# Designing a minibinder against a rhodanese domain-containing protein

The target was a rhodanese domain-containing protein from Betaproteobacteria.

Target sequence: MQRAFRTLVALVVGTTLLSTALAGDKPQTPGQLAGGEVISVERGQALVAEGQAVFVDTRNPLNFGKGHVPGAMALAYREKSAYADDFDAGLDQFALERLPGDKQAPLVFYSDGPTGWKSYKAAVLAIRAGYARVYYMRGGWAQWEAAGLPVER

Starting binder sequence: MEEELKKYLEKMEKADPDDLEGQDIYAFNRSLAIRVLEEAAAAGGSEEIEKLEKRFERILLKKDKKLNEQDR

Structure prediction before any mutation:
Amino acid sequence: MQRAFRTLVALVVGTTLLSTALAGDKPQTPGQLAGGEVISVERGQALVAEGQAVFVDTRNPLNFGKGHVPGAMALAYREKSAYADDFDAGLDQFALERLPGDKQAPLVFYSDGPTGWKSYKAAVLAIRAGYARVYYMRGGWAQWEAAGLPVER
Amino acid sequence: MEEELKKYLEKMEKADPDDLEGQDIYAFNRSLAIRVLEEAAAAGGSEEIEKLEKRFERILLKKDKKLNEQDR
Repeated sequence: MQRAFRTLVALVVGTTLLSTALAGDKPQTPGQLAGGEVISVERGQALVAEGQAVFVDTRNPLNFGKGHVPGAMALAYREKSAYADDFDAGLDQFALERLPGDKQAPLVFYSDGPTGWKSYKAAVLAIRAGYARVYYMRGGWAQWEAAGLPVER
Repeated sequence: MEEELKKYLEKMEKADPDDLEGQDIYAFNRSLAIRVLEEAAAAGGSEEIEKLEKRFERILLKKDKKLNEQDR
């Protein structure tokens, strides 16, 4: 009698946990960037070595201070919008005016990894603002660090 | 040393981790608190410094975790 109710509750909790795990995990960002280009961390390192691209770290200052791509500028993105490519940028804050004034400057946006939407959104906003050479390093800090690439603090 | 550390910890506790300015205030005062704790350890510490260190650790468990997870 009471065992049947507890079994049903356990199944509902188990189903809820599976649904919550799916809902609790951020979706991955798109693998494509309209008006720009998605790049690997290896191509990102080549761009660092060339010294021509401006890397924009969209993570919070605590994570930036723990380690970042050499030469990256800290430009945190305040994210309130949904994790979706049709996000409402009006809910967010990102200081586009702090990007290089040269709209032809190659910009590389990154955050923690493929579930870190801050850099995808920042890249979209830069493209909308007329930046012509926008790169999105989707693997982010997590893949950069895992690859053993150079770290700045 | 103790008075400075208390001030830094208060700023860390009050900083809103969901606000850009709050994130900056938190990160800055966190670095200052670490410096003072390191100086206090070199100076031999005290019972008051130990209490403040535990308070610092509690703040980290809450807010460092939140900020780290926020970017994931």

All structures and effects on binding described here were computed, and none was measured in an experiment.

## A41L

The first replacement, A41L, was predicted to be about neutral for affinity. Position 41 lay in the binder's second helix, where neither alanine nor the larger leucine made steady contact with the target. The modelled pose shifted, but the extra hydrophobic surface found no partner, and the starting design remained the incumbent.

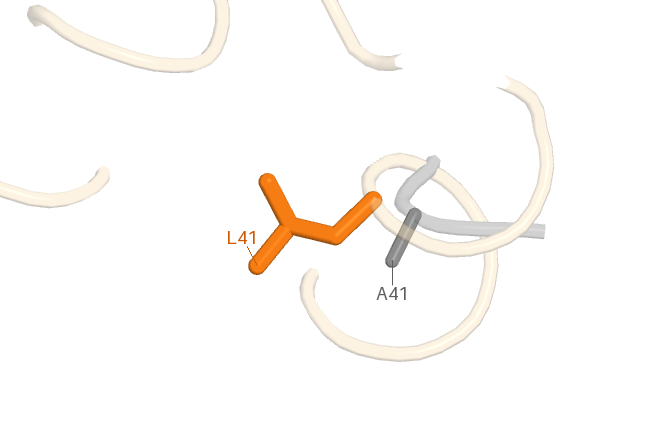
Close-up of A41L with the old side chain in gray and the new one in orange; target residues, blue in these close-ups, are too distant to appear here. The close-ups each come from a single predicted structure, whose polar contacts are dashed; some don't hold up in repeat predictions, and the text doesn't count them.

## D24M and D71T

With D24M and D71T together, the binder was expected to bind far less readily. No reliable pose emerged, and the variant was dropped. D24, in helix 2, had only grazed the target's P61. D71, in helix 3, had been much more involved: it lay against the target's R59, hydrogen-bonded to N63 and to both the side chain and backbone of N60, and formed a salt bridge with K118.

A carboxylate suits such a cluster of hydrogen-bond donors and positive charge, whereas threonine is neutral and branches close to the backbone. I would suspect D71T first, although the pairing left the two effects inseparable.

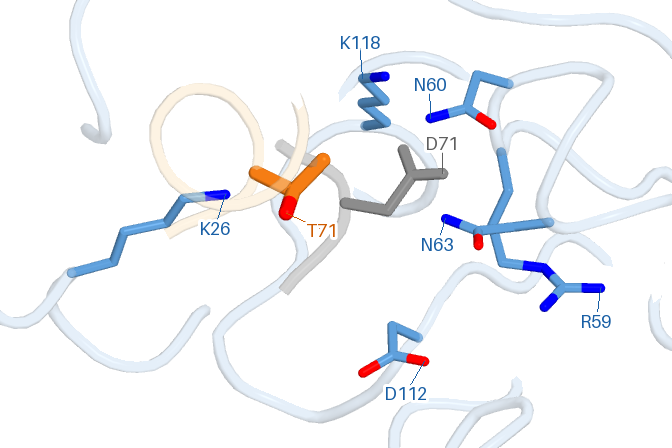
D71T, with the variant laid onto the earlier pose, beside target residues K26, R59, N60, N63, D112 and K118.

## N68D

N68D raised the predicted affinity, and this variant became the incumbent. In helix 3, the asparagine had brushed the target's N63, and the aspartate brushed both N60 and N63. Such light contacts hardly explained the gain. The two side chains are nearly the same shape, so charge was the more plausible cause: this part of the target carries R59, K66 and K118, and may welcome an acidic neighbor even without a direct salt bridge.

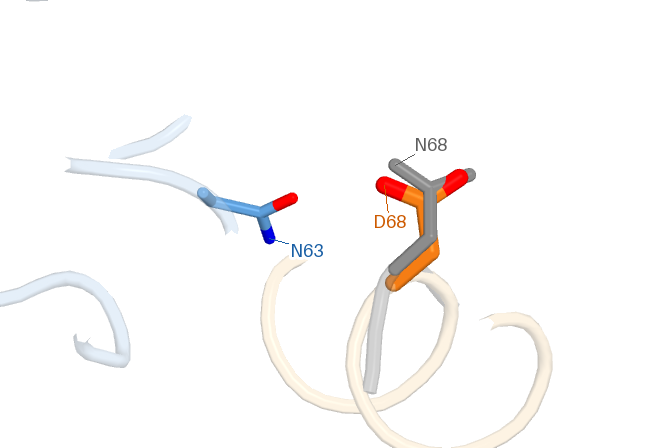
N68D shown with the target's N63.

## A41L again

Made on the new incumbent, A41L had essentially no computed effect on binding. Alanine again had no steady partner, while leucine just reached M1 at the target's N-terminus. A glancing touch on a chain end would be expected to offer little, and the replacement was not kept.

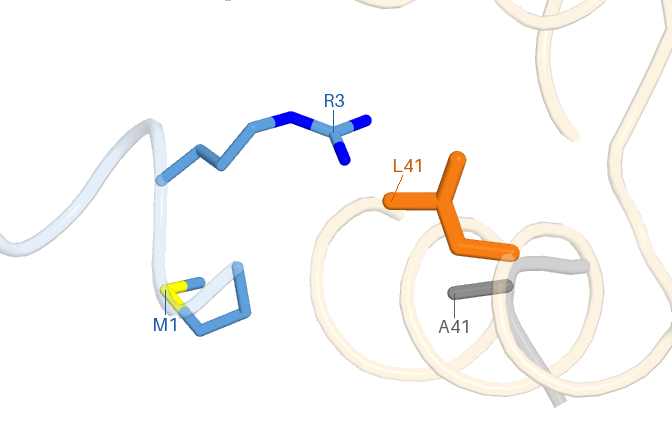
A41L near target residues M1 and R3, with the old binder laid onto the new pose.

## D24E

D24E probably improved binding, according to the prediction, and it was carried forward alongside N68D. Where the aspartate in helix 2 had only skimmed the target's P61, glutamate settled against it. Elsewhere, the binder's A27 came into contact with the target's L62, and D68 gained a hydrogen bond to the target's N63.

Glutamate keeps the charge and adds a methylene group, which gives it more reach and more nonpolar surface to lay against a proline ring. It is also more comfortable in a helix than aspartate. Either property could have helped seat helix 2.

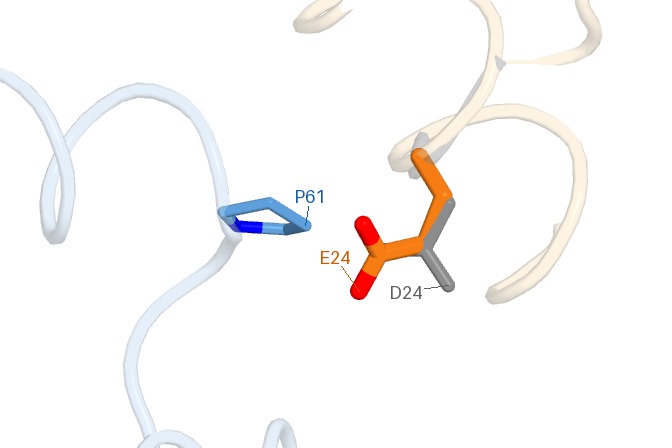
D24E shown with the target's P61.

## A42K

The likely effect of A42K was that binding became neither stronger nor weaker. Neither the alanine nor the lysine at this helix 2 position engaged the target steadily, so the added positive charge had no evident partner. The incumbent kept A42.

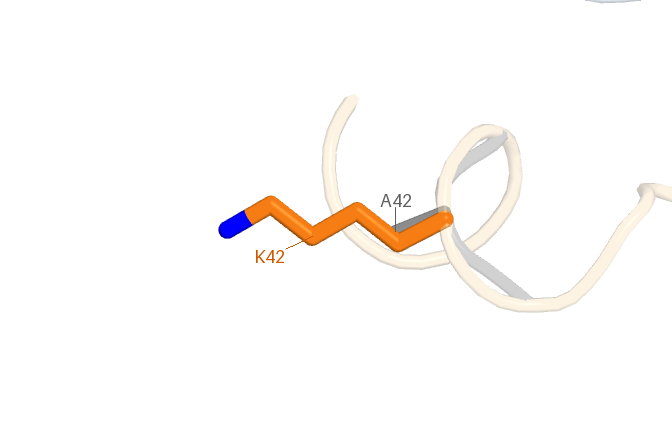
A42K, with the old binder laid onto the new pose and no target residue close enough to be drawn.

## E24Q and Q70Y

The pair E24Q and Q70Y was predicted to reduce affinity severely. The variant could not be placed on the target with confidence and was discarded. E24 had rested against the target's P61, and Q70, in helix 3, had hydrogen-bonded through its backbone to the target's K26.

Glutamine preserves the length of glutamate but removes its charge. Tyrosine could in principle keep a backbone bond, but its bulky ring might fit poorly near the target's K118, to which Q70 had hydrogen-bonded in the starting design. Either replacement, or both, could have been responsible.

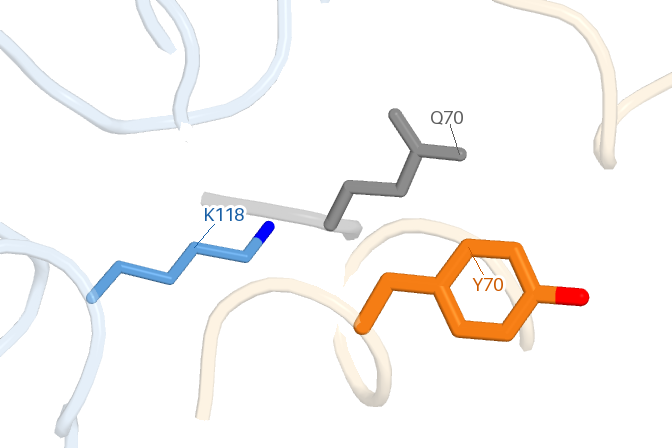
Q70Y shown with the target's K118.

## R72Q

Carrying R72Q, the binder was expected to bind less readily, and the incumbent stood. R72, the binder's last residue, lay in a loop just beyond helix 3. It had formed a salt bridge with the target's D112, while its backbone hydrogen-bonded to T115 and to the backbone of G116.

Glutamine kept the T115 bond but lost those to D112 and G116. Instead it leaned on the target's T20, hydrogen-bonded to that residue's backbone, and used its own backbone to bind K26. These neutral contacts apparently did not make up for a long, positively charged side chain near an acidic residue.

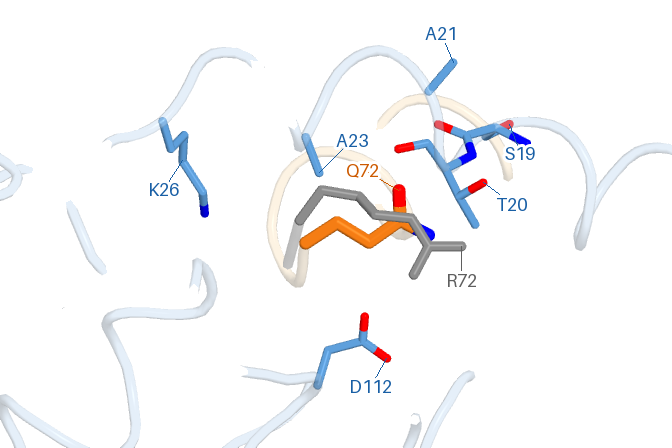
R72Q among target residues S19, T20, A21, A23, K26 and D112, with the old binder laid onto the new pose.

## A27V and A41L

When A27V and A41L were made together, the modelled affinity rose, and both entered the incumbent. In helix 2, valine lay against the target's P61 and L62, as alanine had, while position 41 had no steady contact before or after. An approach between the like charges of the binder's R30 and the target's K66 disappeared, as did the hydrogen bond from D68 to the target's N63.

Valine's extra methyl groups plausibly covered the nonpolar proline and leucine more fully, and relief of the repulsion may have helped. The earlier neutrality of A41L pointed toward A27V, although this variant alone could not separate them.

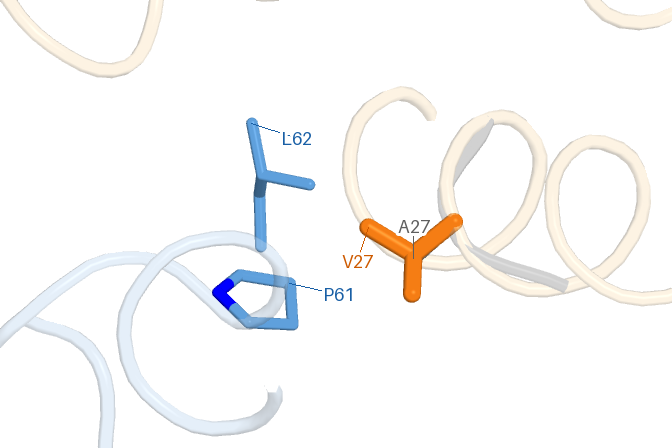
A27V beside target residues P61 and L62, with the old binder laid onto the new pose.

## D68N

The computed effect of the reversion D68N was strongly unfavorable, so D68 stayed. The aspartate had only lightly touched the target's N60 and N63, whereas the asparagine made a hydrogen bond to the target's K66. Judged by visible bonds alone, the variant would have looked more attractive.

Aspartate had now outperformed asparagine in both directions and on different backgrounds. That supported the inference that negative charge mattered here more than any particular hydrogen bond.

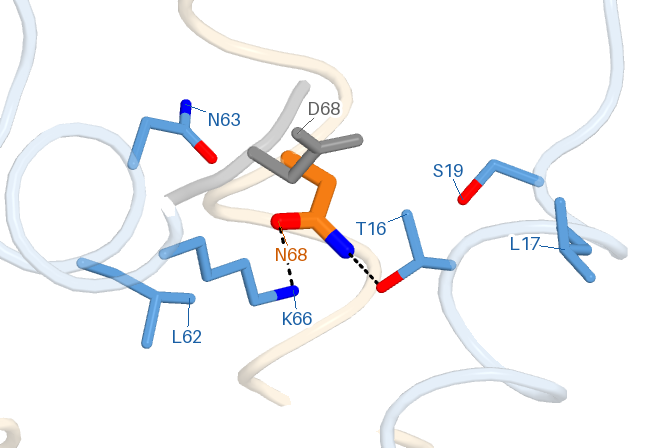
D68N with target residues T16, L17, S19, L62, N63 and K66.

## E38L

E38L probably impaired binding, by the prediction, and was not retained. The glutamate in helix 2 had no steady target contact, but leucine nestled against the target's F5 and L8. In helix 3, the binder's E53 also picked up the target's A4, and both E57 and L60 met L11.

All these new partners belonged to the target's hydrophobic N-terminal stretch, outside the main site. The added contacts did not explain the decline. Perhaps that stretch simply settled onto available nonpolar surface without strengthening the complex, while the binder gave up a useful surface charge.

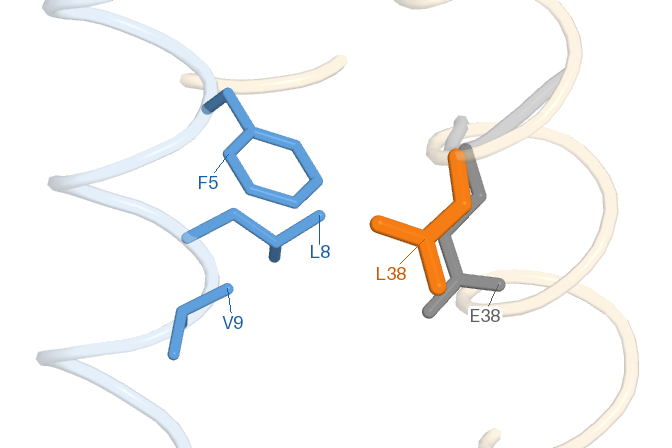
E38L with target residues F5, L8 and V9.

## E50Q and L67I

With E50Q and L67I, predicted binding became much weaker. No dependable pose was found, and the incumbent was unchanged. Both positions lay in helix 3. E50 had no steady contact, whereas L67 had fitted against the target's N60 and L62 and hydrogen-bonded to N60 through its backbone.

Isoleucine is as hydrophobic as leucine but branches one carbon nearer the main chain, which could spoil a close fit and the backbone bond with it. That made L67I the likelier cause, though a contribution from E50Q could not be excluded.

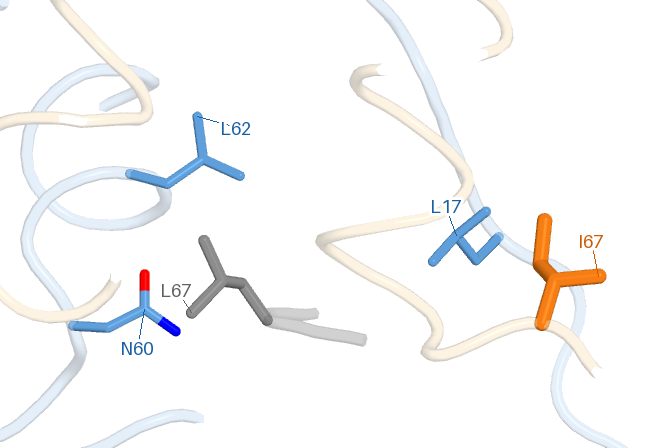
L67I, with the variant laid onto the earlier pose, near target residues L17, N60 and L62.

## R72H

R72H was predicted to be strongly affinity-reducing, and arginine was kept. In this incumbent, the terminal R72 showed only its backbone hydrogen bond to the target's T115. Histidine preserved that bond, added a backbone bond to K26, and both touched and hydrogen-bonded to D112. However, the pose shifted, and the binder's L20 lost contact with the target's A76.

The local gains may have come at the expense of the fit elsewhere. Histidine and glutamine are both shorter than arginine and largely or wholly uncharged, so reach or charge could account for both results, even though the salt bridge to D112 was not present in every model.

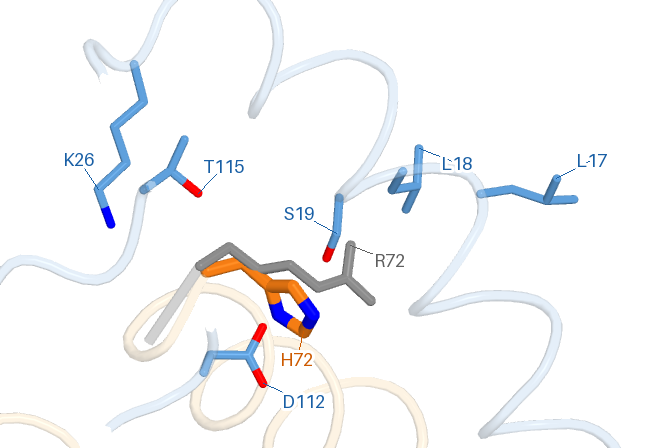
R72H with target residues L17, L18, S19, K26, D112 and T115.

## R30I

With R30I, the binder was expected to bind much less readily, and the variant was set aside. R30, in helix 2, had lain against the target's L62, which isoleucine scarcely reached. Isoleucine might seem the natural partner for a leucine, but arginine has a long aliphatic stem. That stem probably covered L62 from a distance that a short, branched side chain could not span.

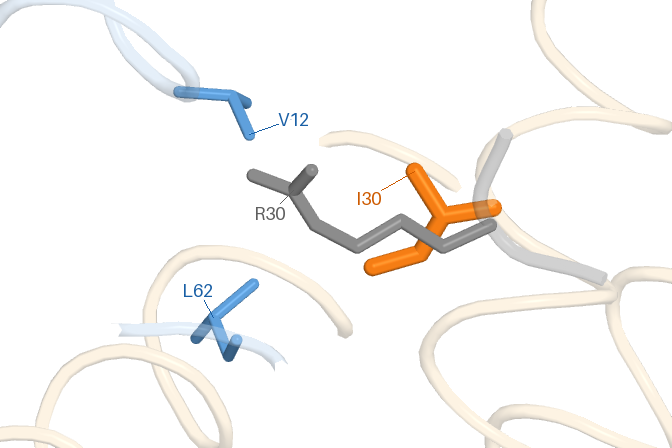
R30I with target residues V12 and L62.

## L41A

The reversion L41A left the modelled affinity about where it was, and the incumbent kept L41. Leucine had no steady contact. Alanine touched the target's F5 and hydrogen-bonded through its backbone to Q2, while the binder's E53 also met F5. Again, contacts with the target's N-terminus brought no evident benefit.

Because this variant retained V27 without L41, it also indicated that A27V had supplied the gain when the two were introduced together.

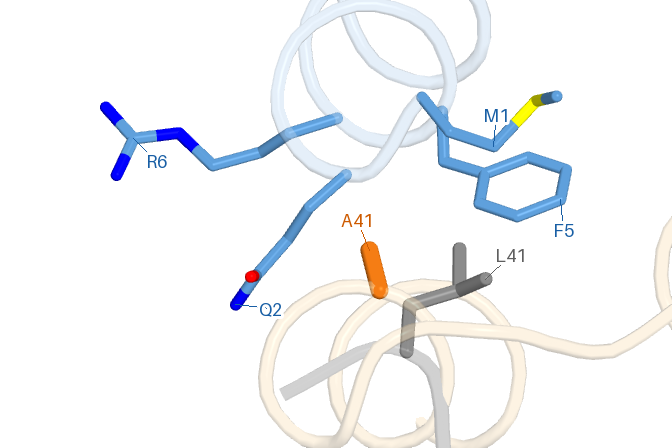
L41A with target residues M1, Q2, F5 and R6.

## E53M

E53M had no appreciable computed effect on binding and was not adopted. The glutamate in helix 3 had no steady partner in the incumbent. Methionine lay against the target's M1 and F5, and the binder's L37 and F56 gathered around F5 as well. The nonpolar groups were chemically well matched, but this N-terminal contact seemed to add nothing to the main interface.

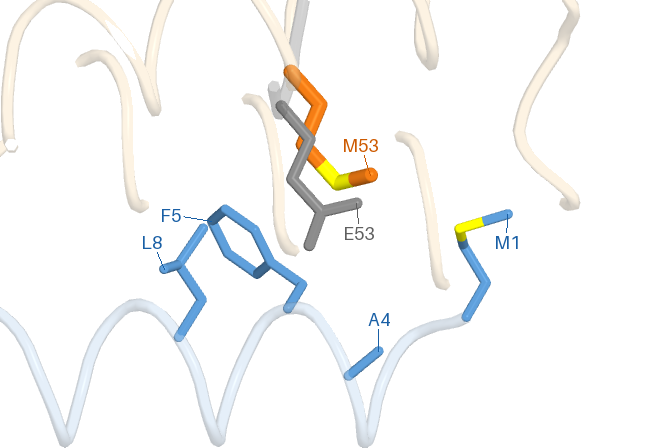
E53M with target residues M1, A4, F5 and L8.

## L60E

L60E probably impaired binding severely: the prediction gave no trustworthy pose, and the variant was dropped. The binder's L60, in helix 3, had made no steady target contact, so no lost interface contact explained the result. The leucine may have helped hold the binder's helices together, or a charge there may have been unwelcome near the target's hydrophobic N-terminal stretch.

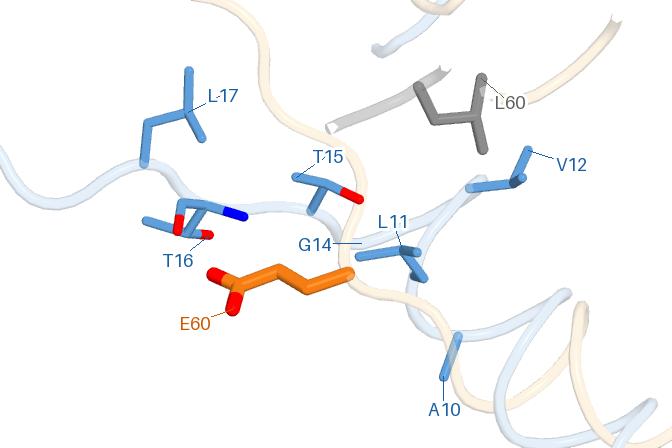
L60E, with the variant laid onto the earlier pose, near target residues A10, L11, V12, G14, T15, T16 and L17.

## The resulting design

The best design overall carried D24E, A27V, A41L and N68D. It was predicted to bind far better than the starting design, and its interface was modelled with confidence.

Final binder sequence: MEEELKKYLEKMEKADPDDLEGQEIYVFNRSLAIRVLEEALAAGGSEEIEKLEKRFERILLKKDKKLDEQDR

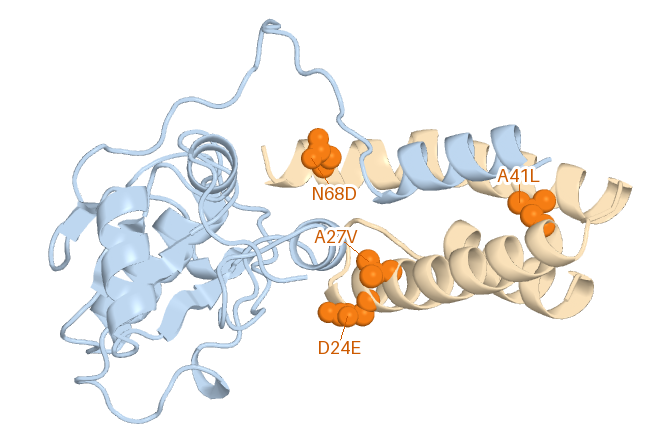
The whole final complex, with the target in pale blue, the binder in pale orange and the side chains that differ from the start as orange spheres.

## What this target wants from a binder

The predictions favored close nonpolar coverage of the target's P61 and L62. The binder's Q23, E24 and V27 covered P61, while V27, R30, D64 and L67 surrounded L62. Modest enlargement helped, with glutamate preferred to aspartate at 24 and valine to alanine at 27, and position 30 appeared to need a long side chain. Nearby, the binder's L20 rested on the target's A76, R78 and Q93, and the backbone of D18 bound R78, although neither binder position was varied.

At the binder's C-terminal end, the predictions favored aspartate at 68 and arginine at 72. D71 joined the target's R59, N60, N63 and K118, while the backbones of L67, Q70 and R72 bound N60, K26 and T115, respectively. L67, Q70 and D71 looked worth preserving, with the caveat that each was replaced only as part of a pair.

The predictions argued against neutralizing D68, shortening R30 or R72, or putting a negative charge in place of the binder's L60. Positions 41, 42 and 53 tolerated the replacements tried, and extra hydrophobic contact with the target's N-terminus brought no predicted gain.